Biochemist: Which surface of the target, a heme oxygenase from Hyphomonadaceae, does our minibinder cover? Here are the sequences.

Target: MDIVDTIRQDLRVKTADNHGRVDELISRHDLTRPEGLAAFLAINHLAYTSISRHLRPHSGFTLPRLSLDEIEADLASLGAGLPTWHAEPDMETAHPIGIIYVIAGSRLGGTVLHARWQQTDDSNVRLAGRFLSQMTDRSCWTDFLLQVSNARISQSEFIDIVESAKCCFSIFEAACHDVTRKFAYDPPQPRN

Starting binder: MRRFTDEDFALLRALIELAYRAGDEESDRYYEIAMRMPEDRDRPRTPEERARLRRIIEEGRRR

Predicted complex (target, then binder):
């Protein structure tokens, strides 16, 4: 087993519980309905905004493009405003490899989400697929593997990578709760 | 009918899980198969096509 497969498999095992919790929370939103798609988009907007504030340029690594423009265009197509954090968590550890792993892994899972979205009969939902179309890009995962193969990762650096991936998943988890809490606590809106 | 069935989603999810778990070259193969499932050619997937996908998944899980 080469060094890339060892690092990737250890990272996957050590973050599996975090990944599973986020997947479960995301799966609660029906992407074929306007409200479910808007919630999904809001979750990712909150998470990407938070991640972007904690990332710094790093000469050794190429960060994936966060698709904020696509998310914002899709939210606008749904008539939704931009989300704001109620309780944004701190990102204590921000190693690029850990963050890239979470983003790149989400792009693999995006294929399933895109297929679910495609089943919609709602014309407004159909017009809001820009972000999900970006998520079907496997090149992000290939780039992650290449960057790991080129890095000389020490034991202490690998610990930071694992913790950074966990923090990144925790940001997504917190975003899921923030969006759910907002809908649950908002008063009924007047009818137009 | 052009819609994904529940079985189609289960097969797609299983292929993506294999792509996520597999080594570099095998990951590419599972992902390419998965990417072709949503591509719409205006016909339902046949039982033979589904059986082939099930065999691929079963073989991948044994590794």
């Amino acid at each position: 087993m080469d060094i890339v497969d060892t690092i990737r498999q250890d990272l996957r095992v050590k973050t599996a519980d975090n990944h599973g919790r986020v997947d479960e929370l995301i799966s609660r939103h029906d992407l074929t309905r306007p409200e479910g798609l808007a919630a999904f988009l809001a979750i990712n907007h909150l998470a990407y905004t938070s991640i972007s504030r904690h990332l710094r340029p790093h000469s050794g690594f190429t960060l994936p493009r966060l698709s904020l423009d696509e998310i914002e265009a899709d939210l606008a197509s749904l008539g939704a405003g931009l989300p704001t954090w109620h309780a944004e968590p701190d990102m204590e550890t921000a190693h690029p490899i850990g963050i890239i792993y979470v983003i790149a892994g989400s792009r693999l899972g995006g294929t399933v989400l895109h297929a679910r979205w495609q089943q919609t009969d709602d014309s407004n939902v159909r017009l809001a697929g820009r972000f999900l179309s970006q998520m079907t890009d496997r090149s992000c995962w290939t780039d992650f593997l290449l960057q790991v193969s080129n890095a000389r990762i020490s034991q202490s650096e690998f610990i930071d990578i694992v913790e950074s991936a966990k923090c990144c998943f925790s940001i997504f988890e917190a975003a899921c709760h923030d969006v759910t809490r907002k809908f649950a606590y908002d008063p009924p809106q007047p009818r137009n | 009918m052009r819609r994904f069935t529940d079985e189609d989603f289960a097969l797609l999810r299983a292929l993506i899980e294999l792509a996520y778990r597999a080594g570099d070259e095998e990951s590419d193969r599972y992902y390419e198969i998965a990417m072709r499932m949503p591509e719409d050619r205006d016909r339902p997937r046949t039982p033979e096509e589904r059986a082939r996908l099930r065999r691929i998944i079963e073989e991948g899980r044994r590794r």

Structural biologist: A mostly helical one. The binder's first two helices lie across the target's stretch from Leu108 to Gln119, a pocket lined by its His19, Tyr101, Gly105 and Trp141, and a rim bearing its Arg8, Arg12 and Arg138. All structures and outcomes here are a model's predictions, plausible but untested by experiment.

Biochemist: Suppose we mutate the binder's Phe9 to His, Tyr20 to Asp, Arg21 to Glu and Ser27 to Glu.

Structural biologist: That design comes out far behind in the prediction, with no reliable placement on the target. Originally, Phe9 rests against the target's Ala115, Arg116 and Gln119, and Tyr20 fills the pocket. Trading that ring for a small, charged side chain is probably costly, but the mutations cannot be judged separately.

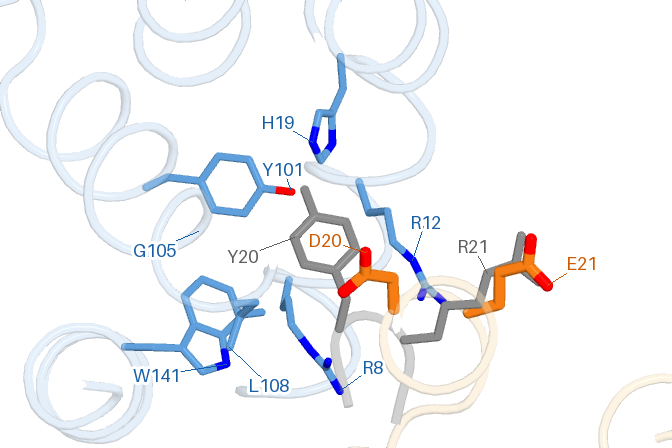
Tyr20 to Asp and Arg21 to Glu near the target's Arg8, Arg12, His19 and Trp141, with old side chains gray, new ones orange and target residues blue. The close-ups each come from a single predicted structure, whose polar contacts are dashed; the text follows the consensus of the predictions, so the two can differ.

Biochemist: What about Arg3 to Pro, Leu12 to Pro, Ala19 to Thr and Tyr31 to Lys?

Structural biologist: It underperforms badly in silico, and the model cannot settle on a complex. Proline at 12 may disrupt the first helix, while lysine at 31 puts a positive charge where a ring lay against the target's Leu108 and Arg138. We keep the starting binder.

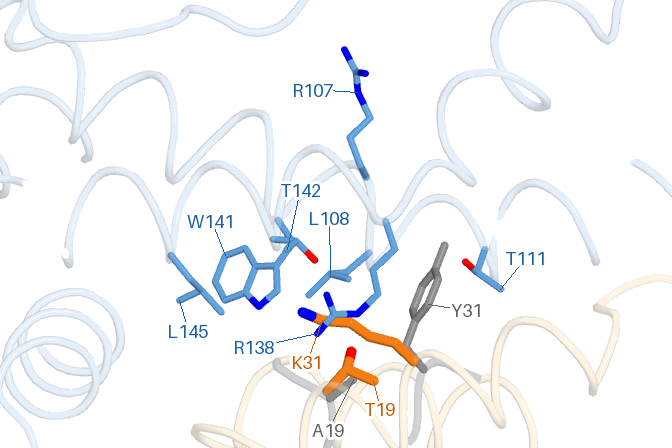
Tyr31 to Lys and Ala19 to Thr, overlaid on the earlier pose, near the target's Leu108, Thr111, Arg138 and Trp141.

Biochemist: And Ala19 to Thr alone?

Structural biologist: The modelled interface improves, so this becomes the working design. Alanine, in the first helix, only grazes the target's Leu108 and Trp141, whereas threonine sits against Leu108. Its extra bulk seems to fill a gap, outweighing the contact lost between the binder's Asp24 and the target's Leu145.

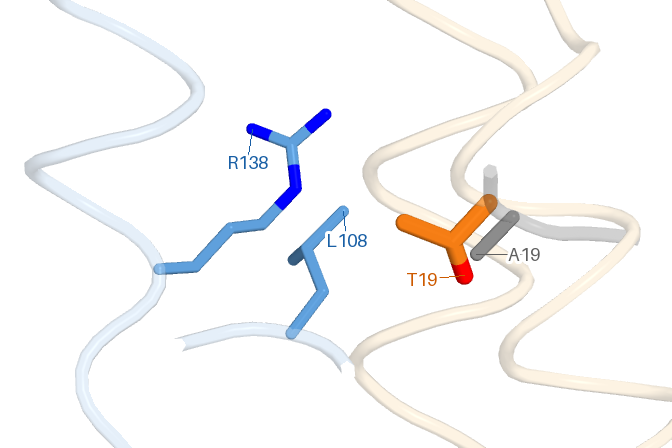
Ala19 to Thr, with the target's Leu108 and Arg138.

Biochemist: How does Leu12 to Ile fare?

Structural biologist: It is predicted to bind worse, so leucine stays. Leucine reaches the target's Thr111 and Val112, but isoleucine only Val112, and the binder's Pro38 loses the target's Ala115. Both side chains are hydrophobic, so branching closer to the backbone may simply fit this helical position less well.

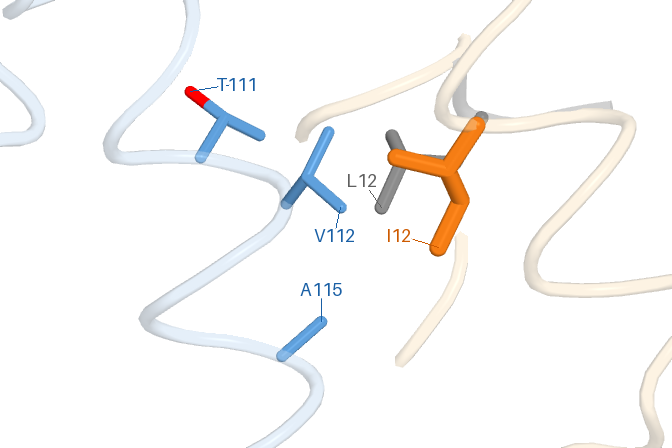
Leu12 to Ile, with the target's Thr111, Val112 and Ala115.

Biochemist: Take Arg3 to Lys with Asp24 to Glu.

Structural biologist: The pair comes out ahead in the prediction and joins the working design. In the opening loop, arginine was only brushing the target's Gln119. Lysine lies against it, hydrogen-bonds to its backbone and forms a salt bridge with the target's Asp121. Position 24 stays marginal, which suggests lysine contributes more, though neither mutation is isolated. The binder's Leu12 and Pro38 each give up some packing.

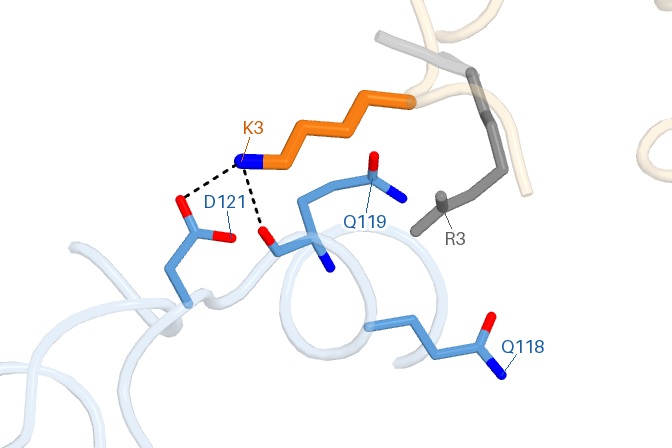
Arg3 to Lys, with the target's Gln118, Gln119 and Asp121.

Biochemist: Now Phe4 to Leu, Gly23 to Pro, Ser27 to Gln and Ile33 to Ala?

Structural biologist: This outperforms the working design in silico, and all four carry forward. Leu4 keeps a backbone hydrogen bond to the target's Gln119 and adds packing there. In the second helix, Ser27 hydrogen-bonded to the target's Arg138, and the longer glutamine bonds to Trp141 instead. Pro23 may stiffen the loop between the helices, and neighboring Glu24 gains a backbone hydrogen bond to the target's Asp5 despite their like charges. Position 33 makes no lasting contact either way. The credit belongs to the set.

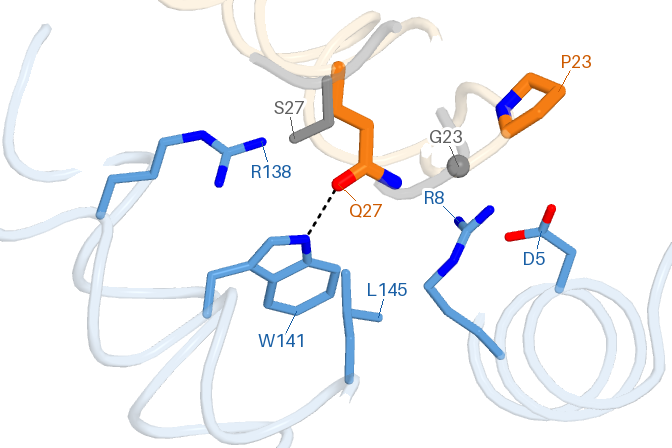
Ser27 to Gln and Gly23 to Pro, with the target's Asp5, Arg8, Arg138 and Trp141.

Biochemist: What happens with Arg2 to Asn, Tyr20 to Arg and Ala22 to Asp?

Structural biologist: The modelled interface deteriorates sharply, leaving no dependable pose, and we drop them. Arg2 was peripheral, while Ala22 made a backbone hydrogen bond to the target's Arg8. I suspect position 20 most, since arginine brings charge into a pocket where a ring lay against the target's Leu108 and Trp141.

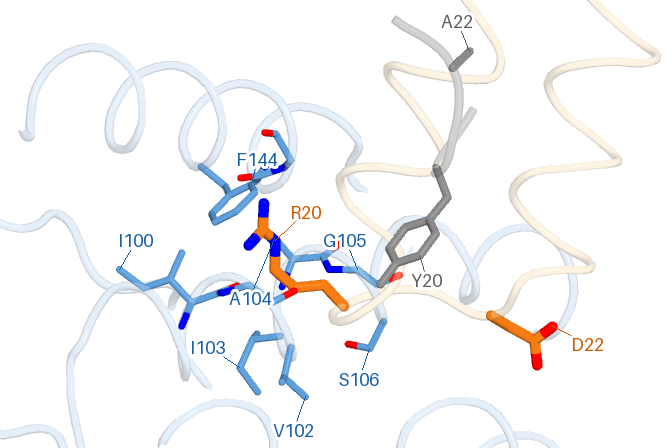
Tyr20 to Arg and Ala22 to Asp, overlaid on the earlier pose, near the target's Tyr101, Gly105 and Trp141.

Biochemist: Consider Arg21 to Gln, Glu24 to Tyr and Tyr31 to Gln.

Structural biologist: That falls behind in the prediction and is set aside. Gln21 removes a like-charge pairing with the target's Arg12, and Tyr24 does the same at the target's Asp2 and Asp5. But Gln31 retains only the target's Arg138, losing the ring's packing against Leu108 and its hydrogen bond to Thr111. That loss may outweigh the electrostatic relief.

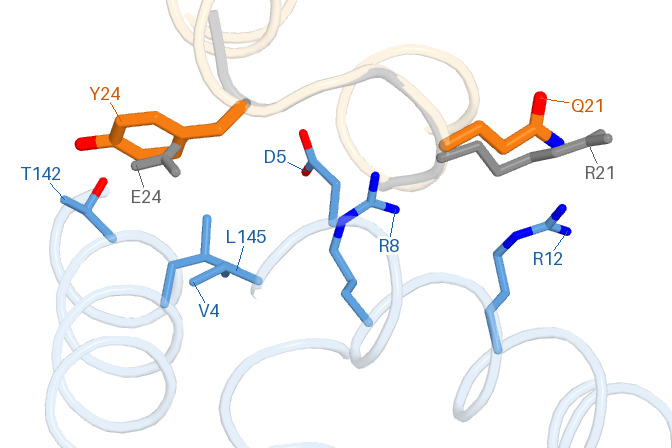
Glu24 to Tyr and Arg21 to Gln, with the target's Asp5, Arg8, Arg12 and Leu145.

Biochemist: And Asp28 to Ser?

Structural biologist: Predicted binding is essentially unchanged, and we retain aspartate. Serine gives up the salt bridge to the target's Arg138, while the binder's Tyr31 and Met35 shift from the target's Thr111 toward Asp137 and Thr136. The bridge appears dispensable, perhaps because those new contacts compensate.

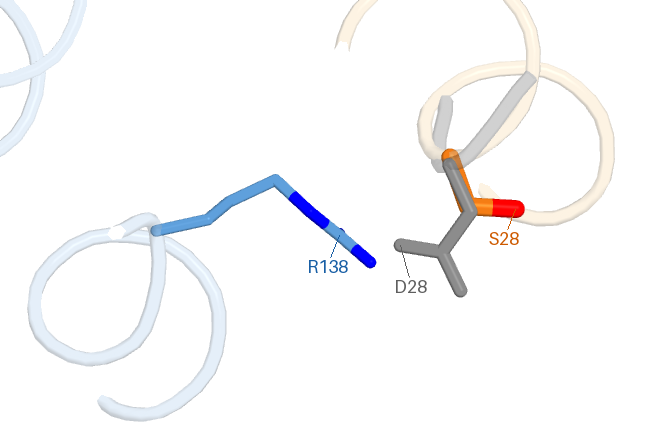
Asp28 to Ser, with the target's Arg138.

Biochemist: What of Phe9 to Arg, Arg13 to Gln and Tyr20 to Phe?

Structural biologist: The design does far worse in silico, with no trustworthy docking, so none is kept. Arg9 would replace a ring lying against the target's Arg116 with a like charge. Arg13 had touched the target's Val112, and Phe20 lacks the hydroxyl for bonding to the target's His19. This design alone cannot say which matters.

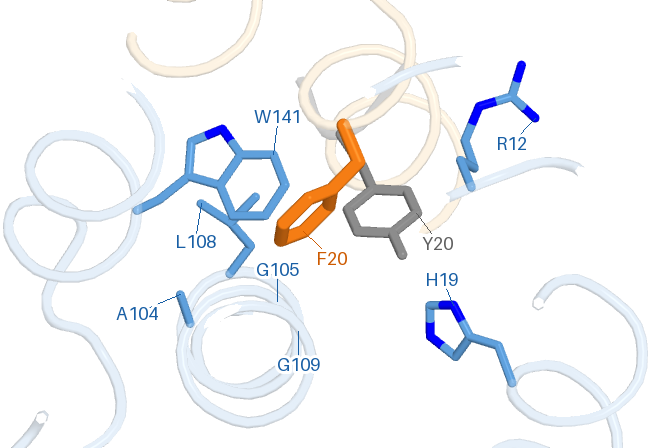
Tyr20 to Phe, overlaid on the earlier pose, near the target's His19, Gly105, Leu108 and Trp141.

Biochemist: How about Arg13 to Ala, Ile16 to Val, Ala22 to Ser and Glu24 to Ser?

Structural biologist: It is predicted to bind less well, and the working design stands. Ala13 nearly loses the target's Val112, and Ser24 loses Leu145. Val16 still meets the target's Leu108, Thr111 and Val112, with a smaller side chain, and Ser22 keeps the backbone bond to Arg8. Again like charges disappear without a net benefit, possibly because packing thins.

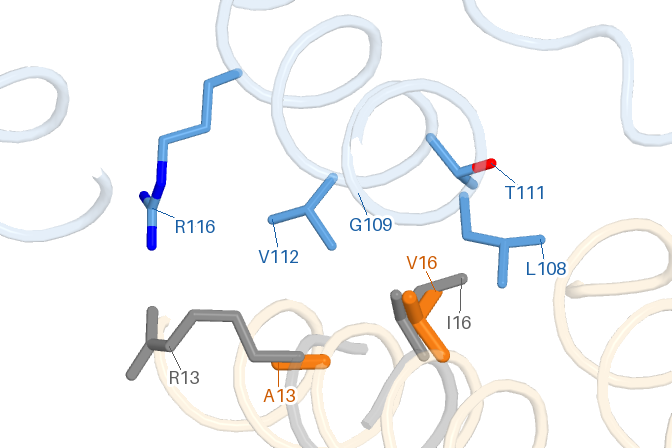
Ile16 to Val and Arg13 to Ala, with the target's Leu108, Thr111, Val112 and Arg116.

Biochemist: Suppose Glu24 to Asp and Tyr31 to Arg.

Structural biologist: The modelled interface deteriorates greatly, and we keep neither. Asp24 gains a salt bridge to the target's Arg8. Arg31, however, loses the target's Leu108 and Thr111 and sets its charge beside Arg138, whose bridge to the binder's Asp28 disappears. Since earlier working designs carried Asp24, Arg31 is the likelier cause.

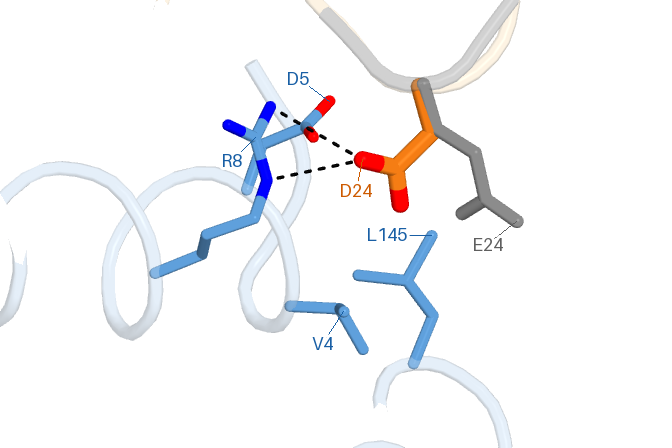
Glu24 to Asp, with the target's Asp5, Arg8 and Leu145.

Biochemist: What about Leu12 to Ala with Ala22 to Pro?

Structural biologist: It lands far behind in the prediction, without a credible bound arrangement, and is discarded. Alanine is probably too short to maintain leucine's contact with the target's Val112. Proline, directly before the binder's Pro23, may distort the loop whose backbone bonds to the target's Arg8.

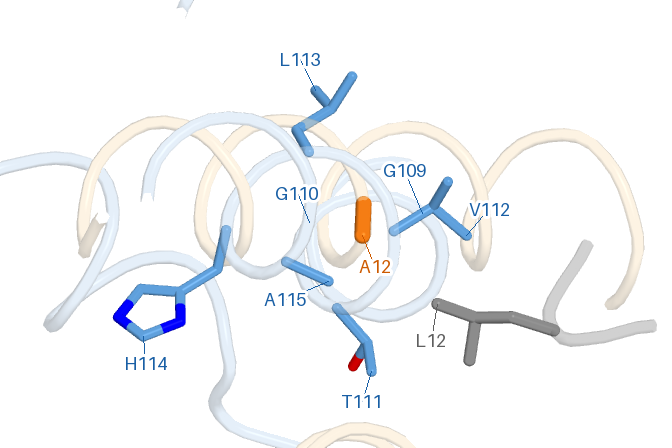
Leu12 to Ala, overlaid on the earlier pose, near the target's Thr111, Val112 and Ala115.

Biochemist: And Arg2 to Leu with Leu12 to Ser?

Structural biologist: This underperforms in silico, so neither carries forward. Position 2 stays at the fringe. Small, polar Ser12 scarcely reaches the target's Val112, the binder's Ile16 loses that residue too, and Lys3 loses its salt bridge. Still, a complex forms with a small residue at 12, hinting that Pro22 contributed to the previous collapse.

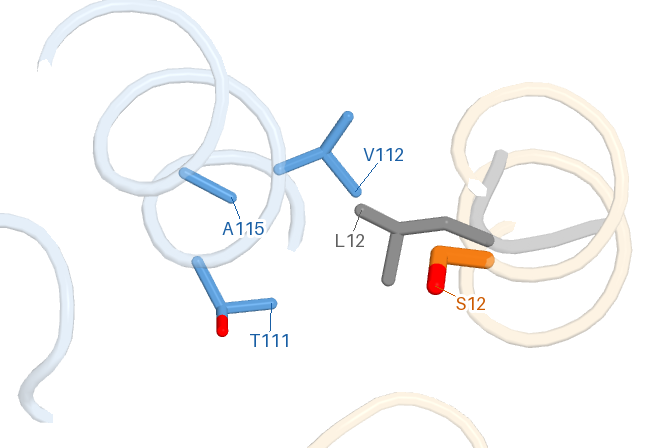
Leu12 to Ser, with the target's Thr111, Val112 and Ala115.

Biochemist: What does Tyr20 to Phe do by itself?

Structural biologist: It comes out about level in the prediction, and tyrosine stays. Phenylalanine loses the hydrogen bond to the target's His19 but still fills the pocket, against His19, Tyr101, Leu108 and Trp141. The ring seems to matter more than the hydroxyl. That also points to Arg9 or Gln13 in the earlier design containing Phe20.

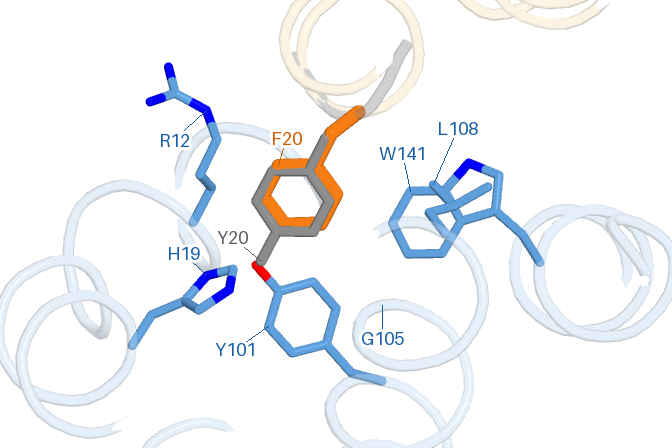
Tyr20 to Phe, with the target's His19, Tyr101, Leu108 and Trp141.

Biochemist: Take Leu11 to Phe, Pro38 to Leu and Arg45 to Lys.

Structural biologist: The design is predicted to bind better, and we adopt all three. Positions 11 and 45 have no persistent target contact before or after, and Leu38 only skims the target's Ala115, which proline rested against. Yet the binder's Arg41 now hydrogen-bonds to the target's Gln118 and Gln119. Replacing proline at the end of the second helix might reposition the following loop. Meanwhile the binder's Leu4, Leu12 and Tyr31 lose contacts, so the contacts explain the gain only partly.

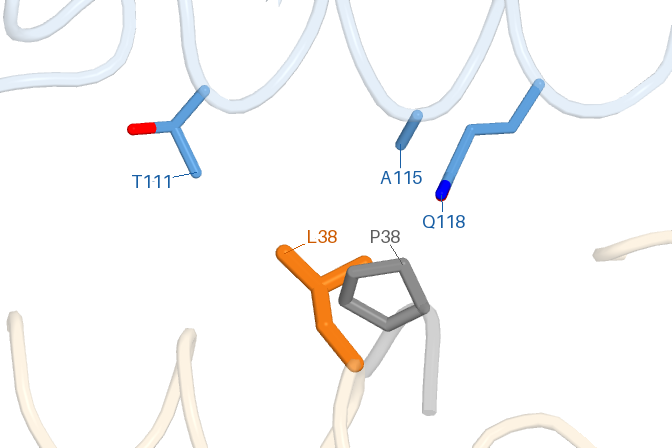
Pro38 to Leu, with the target's Thr111, Ala115 and Gln118.

Biochemist: Which design is best overall?

Structural biologist: That one, far ahead of the start in the prediction and with a confidently modelled interface. It carries Lys3, Leu4, Phe11, Thr19, Pro23, Glu24, Gln27, Ala33, Leu38 and Lys45.

Final binder: MRKLTDEDFAFLRALIELTYRAPEEEQDRYYEAAMRMLEDRDRPKTPEERARLRRIIEEGRRR

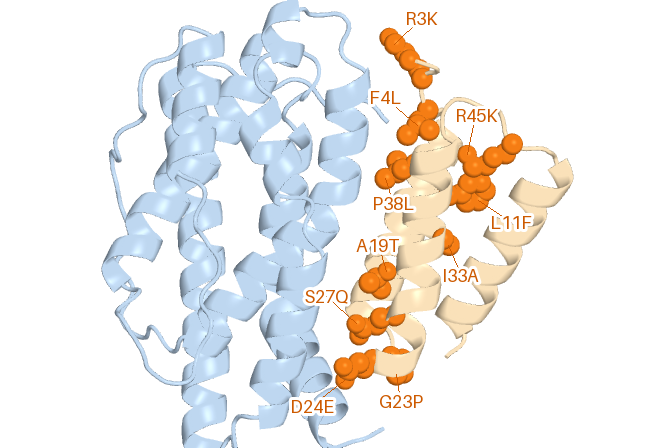
The final complex, with the target pale blue, the binder pale orange and side chains that differ from the start as orange spheres.

Biochemist: So what does this target want from a binder?

Structural biologist: The predictions favor an aromatic ring at binder position 20, tyrosine or phenylalanine, in the pocket by the target's His19 and Trp141. They favor the binder's Ile16, Thr19 and Tyr31 around the target's Leu108, Phe9 against the target's Ala115 and Arg116, and leucine over isoleucine at 12. At the edges, the binder's Lys3, Gln27 and Arg41 make polar contacts in the improved designs, while Asp28 appears replaceable.

They disfavor charged residues at binder positions 9, 20 and 31, proline at 12 or 22, and small side chains facing the target's Val112, although that evidence comes from combined mutations. On this surface, preserving the ring contacts and close packing seems to count for more than tidying up the charges at the rim.